# Side-chain swaps in a minibinder against a Rid family hydrolase

The target was a Rid family hydrolase from Actinomycetes.

Target sequence: MTIILETTSVDESGRLVHAEDAAAQLCLAFERLEAALAARGLEASSIVRLRVRARAPADAADLADLVAEWLDGAPVPVDLIDVAHLALPGTLVELSAQVIPTSPDPKDRP

Starting minibinder: SNSYMDKYNKEIYSRLSPEVAKRFEEVVKEAEEKGLYLIIILLEGTLIFILIDKEGKIRKIKVPLN

All structures and binding effects here came from computation, not from measurement.

## Design 1: Tyr37 to Lys, Lys60 to Arg

This pair was predicted to be beneficial and became the parent sequence. On the binder's first strand, Tyr37 had packed against and hydrogen-bonded to target Asp21, whereas Lys formed a salt bridge with it. On the third strand, Arg60 kept the old salt bridges to target Glu31 and Glu34 and also reached Trp70. Both cations suited this acidic surface, though neither could be credited alone. Binder Glu11 lost its salt bridge to target Arg15.

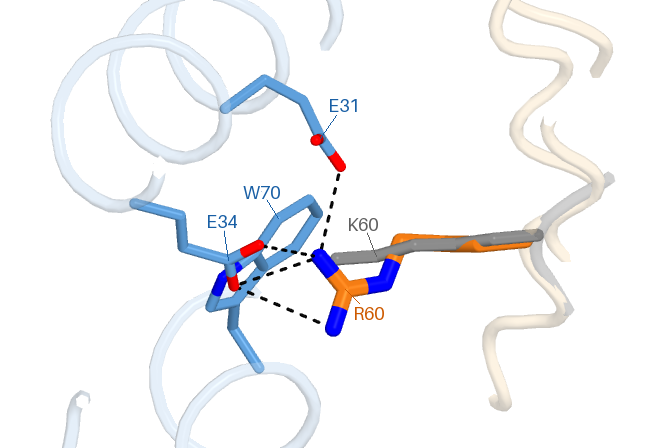
Lys60 to Arg near target Glu31, Glu34 and Trp70, with the old side chain gray, the new one orange and target residues blue. The close-ups each come from a single predicted structure, whose polar contacts are dashed; the text counts only contacts that most of the models share.

## Design 2: Ile58 to Tyr, Arg60 to Val

These third-strand swaps were computed to be strongly unfavorable. Tyr58 still lay against target Leu66 and Glu69, but lost Ile's contact with Trp70 and its backbone hydrogen bond to Glu69. Val60, short and uncharged, held no steady contact where Arg had paired with the target's glutamates.

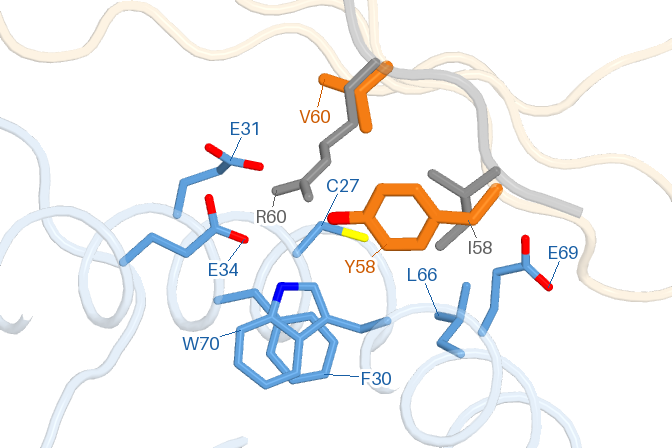
Ile58 to Tyr and Arg60 to Val near target Glu31, Glu34, Leu66, Glu69 and Trp70.

## Design 3: Ile41 to Val, Gly45 to Asn

The design was predicted to be highly deleterious, although binder Glu11 regained target Arg15. First-strand Ile41 had rested on target Cys27 and Leu28, while the smaller Val reached only Leu28, perhaps underfilling that nonpolar patch. Loop position 45 merely grazed target Glu12 before and after.

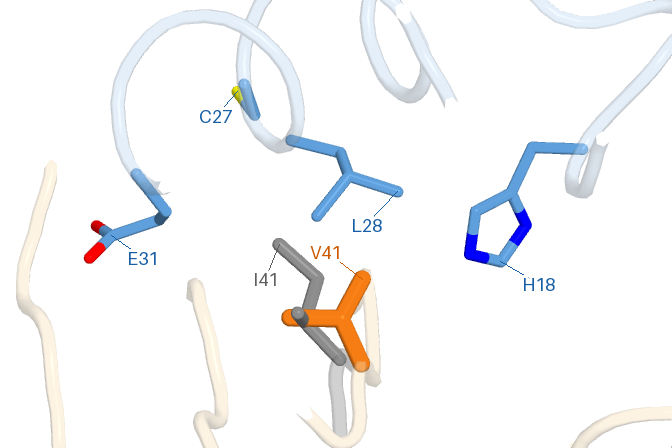
Ile41 to Val near target Cys27 and Leu28.

## Design 4: Leu43 to Lys, Lys57 to His

Together these were computed to be very unfavorable, and no reliable complex emerged. First-strand Leu43 had packed along target Glu31 and Arg32, while third-strand Lys57 had only brushed Glu69. Putting a charge in place of Leu may have spoiled that packing.

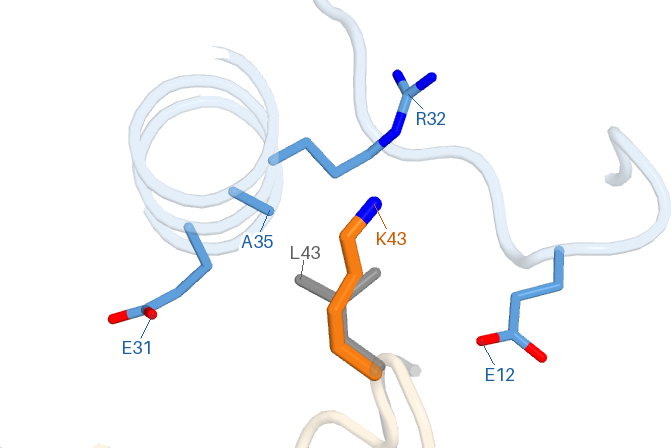
Leu43 to Lys, laid onto the parent's pose, near target Glu31 and Arg32.

## Design 5: Met5 to Phe

This swap was predicted to be neutral and was not kept. Neither side chain at this binder loop position touched the target consistently.

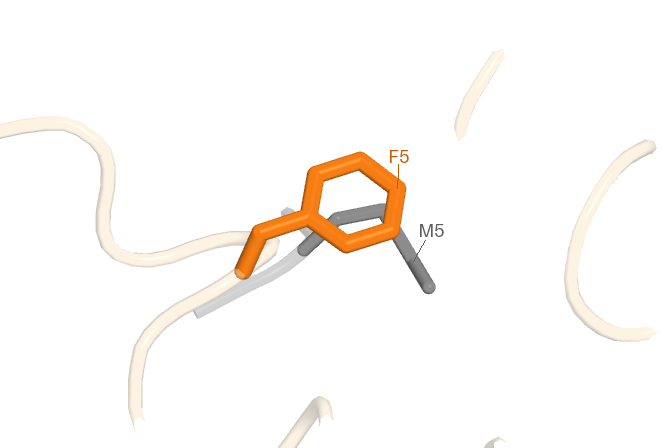
Met5 to Phe, with no target residue close enough to draw.

## Design 6: Ile58 to Gln

On its own, this swap was predicted to be severely deleterious, leaving the binder's placement uncertain. Ile58 had covered target Leu66, Glu69 and Trp70, with a backbone hydrogen bond to Glu69. Gln's neutral amide may have been a poor substitute at this partly nonpolar site.

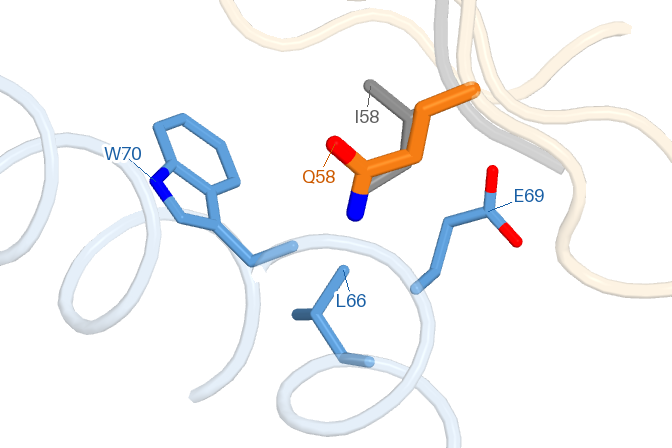
Ile58 to Gln, laid onto the parent's pose, near target Leu66, Glu69 and Trp70.

## Design 7: Glu44 to Trp, Ile48 to Arg

The combination was computed to be strongly unfavorable and gave no dependable binding mode. The binder's loop backbone at Glu44 had hydrogen-bonded to target Glu12, and second-strand Ile48 had packed against target Glu31. Either bulkier replacement could have disturbed the fit.

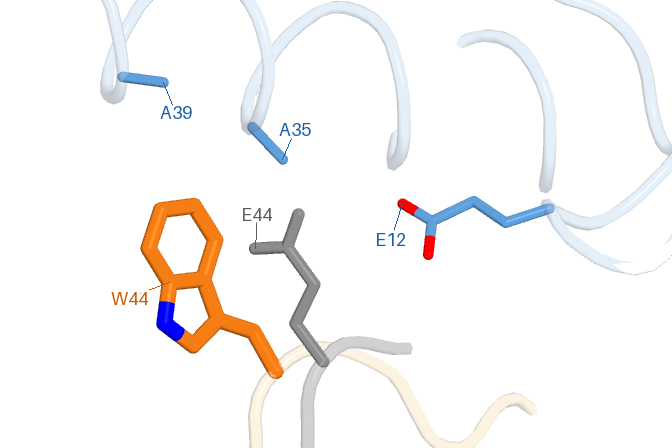
Glu44 to Trp near target Glu12, Ala35 and Ala39.

## Design 8: Ser1 to Thr, Lys37 to Ala

These swaps were predicted to be highly deleterious, with no convincing docked arrangement. Binder Ser1 had scarcely met target Asp21, whereas Lys37 had formed a salt bridge with it. Ala, unable to offer a charge or a side-chain hydrogen bond, was the likelier cause.

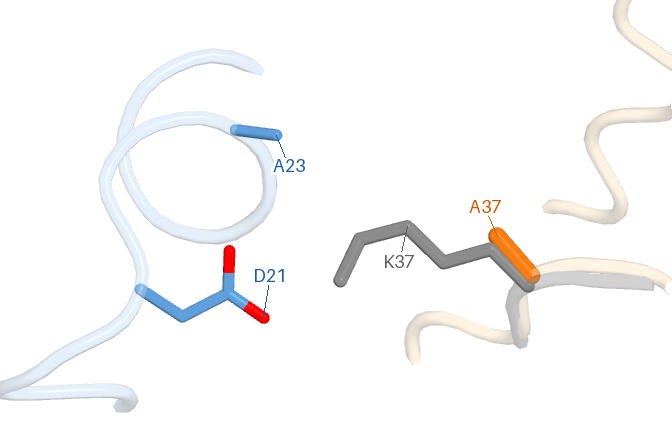
Lys37 to Ala, laid onto the parent's pose, near target Asp21 and Ala23.

## Design 9: Ile48 to Tyr, Arg60 to Ile

This design was computed to be very unfavorable and could not be placed reliably. Both binder positions had met target Glu31, Ile48 by packing and Arg60 by charge. Tyr may have crowded the site, and Ile could not replace Arg's salt bridges.

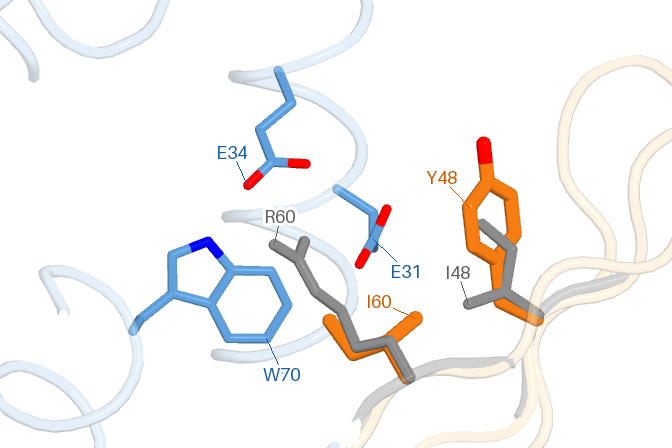
Ile48 to Tyr and Arg60 to Ile, laid onto the parent's pose, near target Glu31, Glu34 and Trp70.

## Design 10: Lys37 to Asp, Ile39 to Tyr

The two first-strand swaps were predicted to be strongly deleterious. Asp37 lost Lys's contact with target Asp21, as expected of like charges. Ile39 had sat on target Ala24 and Cys27; Tyr kept Ala24 but left Cys27 for His18 and Asp21, hydrogen-bonding to the latter. Binder Ile58 also lost its backbone bond to target Glu69.

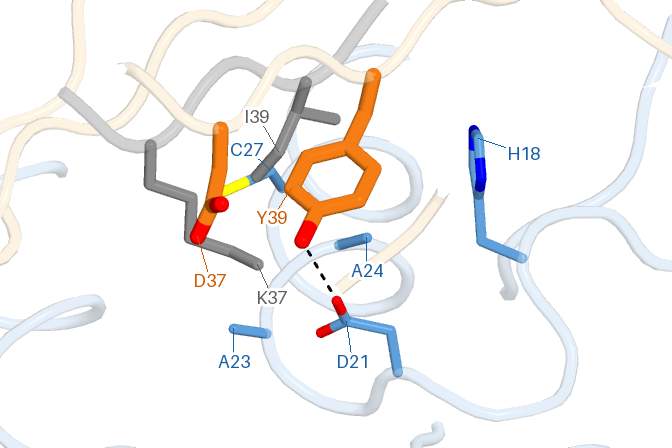
Lys37 to Asp and Ile39 to Tyr near target His18, Asp21, Ala24 and Cys27.

## Design 11: Leu43 to Glu, Gly56 to His

The result was computed to be highly unfavorable. Glu43 formed a salt bridge with target Arg32 but gave up Leu's packing on Glu31, and binder Glu44 lost its backbone bond to target Glu12. Third-strand His56 lay against target Asp65, where Gly had only skimmed Glu69. Binder Glu11 and Ile52 gained target Arg15 and Leu66, respectively, but the added contacts apparently did not compensate.

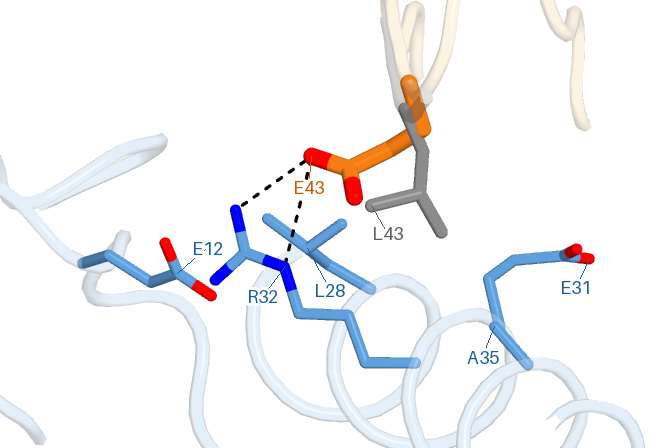
Leu43 to Glu near target Glu12, Glu31 and Arg32.

## Design 12: Tyr8 to Phe, Lys57 to Gln

Jointly, these were predicted to be very deleterious. In the binder's first helix, Tyr8 had packed on target Val17 and His18; Phe, lacking the hydroxyl, met Arg15 and Val17 instead. Position 57 stayed marginal to target Glu69. Binder Ile41 lost target Cys27 and binder Glu44 its bond to target Glu12, suggesting a wider shift.

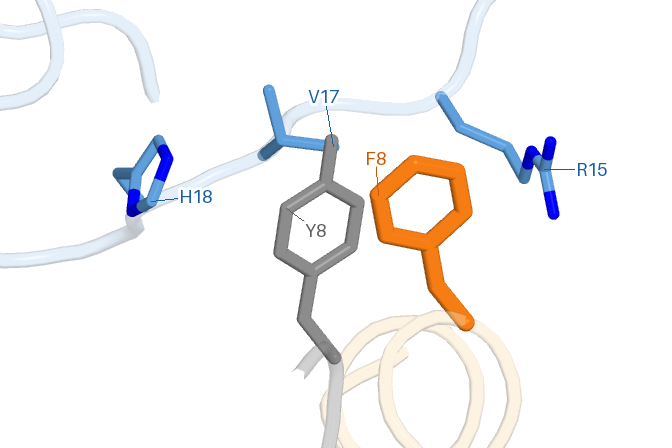
Tyr8 to Phe near target Arg15, Val17 and His18.

## Design 13: Glu44 to Arg, Arg60 to Leu

This pairing was computed to be strongly unfavorable, and no trustworthy complex formed. It reversed the charge of the binder loop residue bonded to target Glu12 and removed the cation facing target Glu31 and Glu34. The latter echoed designs 2 and 9, though it again came with another swap.

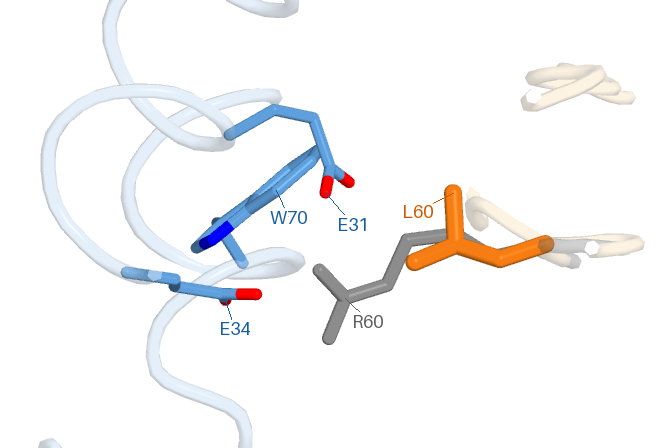
Arg60 to Leu, laid onto the parent's pose, near target Glu31, Glu34 and Trp70.

## Design 14: Lys7 to Glu

The swap was predicted to be beneficial and joined the parent sequence. Neither residue at this first-helix position made a lasting target contact, but binder Glu11, a turn away, recovered its salt bridge with target Arg15. A more negative helix may have encouraged that pairing, although its return had not rescued designs 3 and 11.

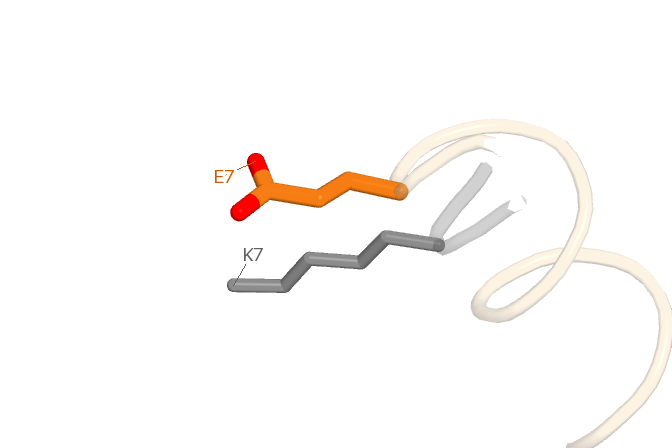
Lys7 to Glu, with no target residue near enough to show.

## Design 15: Ser1 to Asn, Ile58 to Arg

These swaps were predicted to be neutral, so the parent stood. Binder position 1 made no steady contact either way. Arg58 lost target Leu66 but kept the packing and backbone bond to Glu69, while binder Lys62 lost its salt bridge to target Glu31. Position 58 thus did not strictly need a nonpolar residue; Arg's long, positive side chain may have suited Glu69 better than Gln had.

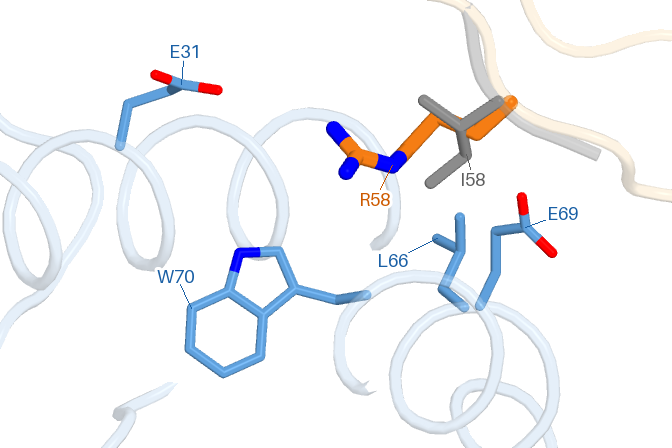
Ile58 to Arg near target Glu31, Leu66, Glu69 and Trp70.

## Design 16: Ile41 to Tyr, Arg60 to His

This design was computed to be very unfavorable. Tyr41 kept target Leu28 but traded Cys27 for packing and a hydrogen bond with Glu31. His60 also hydrogen-bonded to target Glu31, without Arg's salt bridges or Trp70 contact. Neutral hydrogen bonds seemed poor replacements for charge pairing and nonpolar fit.

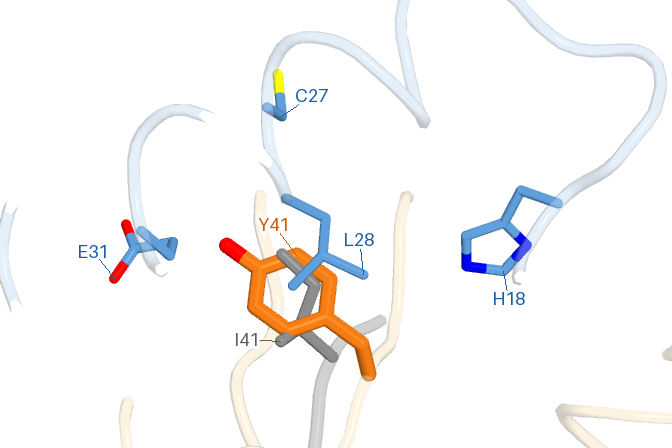
Ile41 to Tyr near target Cys27, Leu28 and Glu31.

## Design 17: Asn9 to His, Ile48 to Val

The pair was predicted to be highly deleterious. In the first helix, His9 lost Asn's faint contact with target His18. The shorter Val48 hardly reached target Glu31, and binder Ile41 slipped off target Cys27, though binder Lys57 gained packing on target Glu69. Looser packing across the strands was a plausible cause.

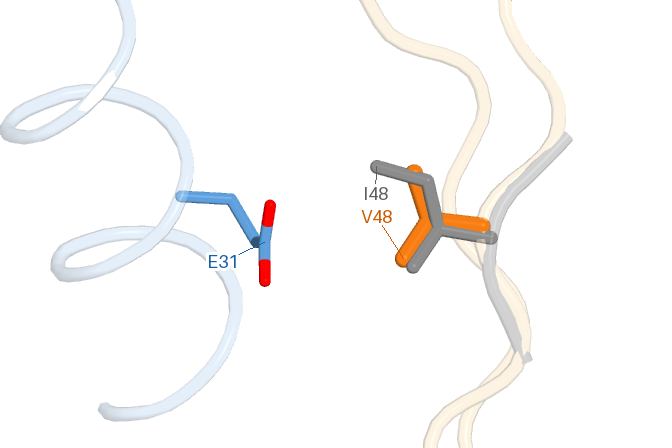
Ile48 to Val near target Glu31.

## Design 18: Ser14 to Ala, Ile58 to Leu

These swaps were computed to be favorable, and both entered the parent sequence. Binder position 14 had no steady target contact before or after, though Ala may have stabilized its helix. Leu58 retained the packing and backbone bond to target Glu69 but lost Leu66. The contacts did not explain the gain.

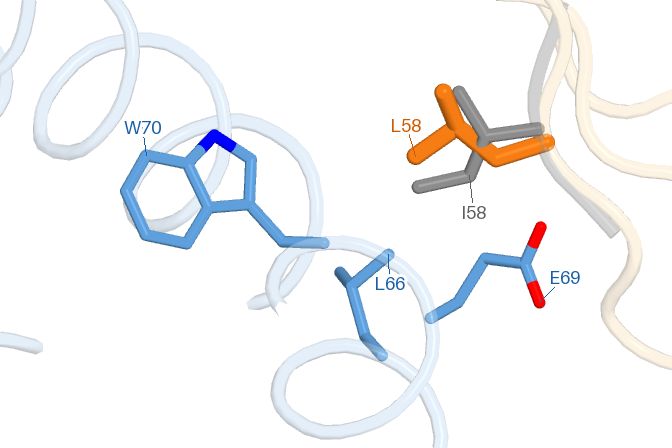
Ile58 to Leu near target Leu66, Glu69 and Trp70.

## Design 19: Asp6 to Met

This swap was predicted to be deleterious and was dropped. Asp6, in a binder loop, had hydrogen-bonded to target His18, whereas Met made no steady contact. Losing that polar link probably accounted for the decline.

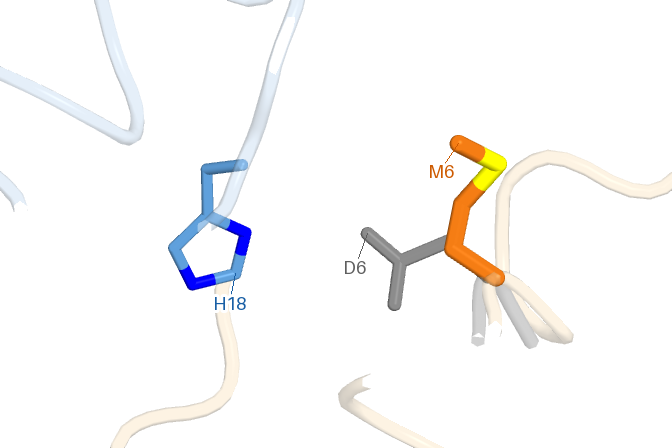
Asp6 to Met near target His18.

## What the predictions favored

Design 18 was the best overall, with a confidently modelled interface and a large predicted improvement over the start. It carried Lys7 to Glu, Ser14 to Ala, Tyr37 to Lys, Ile58 to Leu and Lys60 to Arg.

Final sequence: SNSYMDEYNKEIYARLSPEVAKRFEEVVKEAEEKGLKLIIILLEGTLIFILIDKEGKLRRIKVPLN

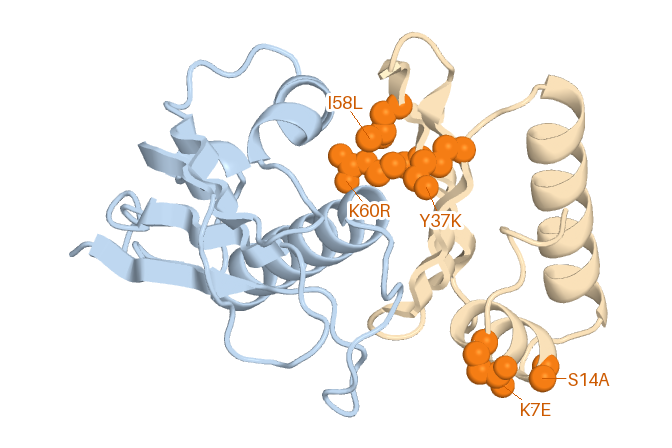
The final complex, with the target pale blue, the binder pale orange and side chains that differ from the start as orange spheres.

The predictions favored cations facing the target's acids: binder Lys37 at Asp21, Lys57 at Glu69, Arg60 at Glu31 and Glu34, and Lys62 at Glu31. Between them, medium-sized aliphatic residues (binder Ile39, Ile41, Leu43, Ile48 and Ile50) covered the target helix from Ala24 to Arg32. Binder position 58 accepted Leu, Ile or Arg, each keeping the backbone bond to target Glu69.

Along the target's loop, the favored arrangement placed binder Asp6 at His18, Tyr8 on Val17 and His18, and Glu11 at Arg15, helped indirectly by binder Glu7. The backbones of binder Ile40 and Glu44 bonded to target His18 and Glu12, respectively.

The clearest swaps to avoid were Gln at binder position 58 and Met at 6, each tested alone. Paired swaps also argued, less directly, against Ala or Asp at 37, removing the charge at 60, and shrinking, enlarging or charging the central aliphatic residues.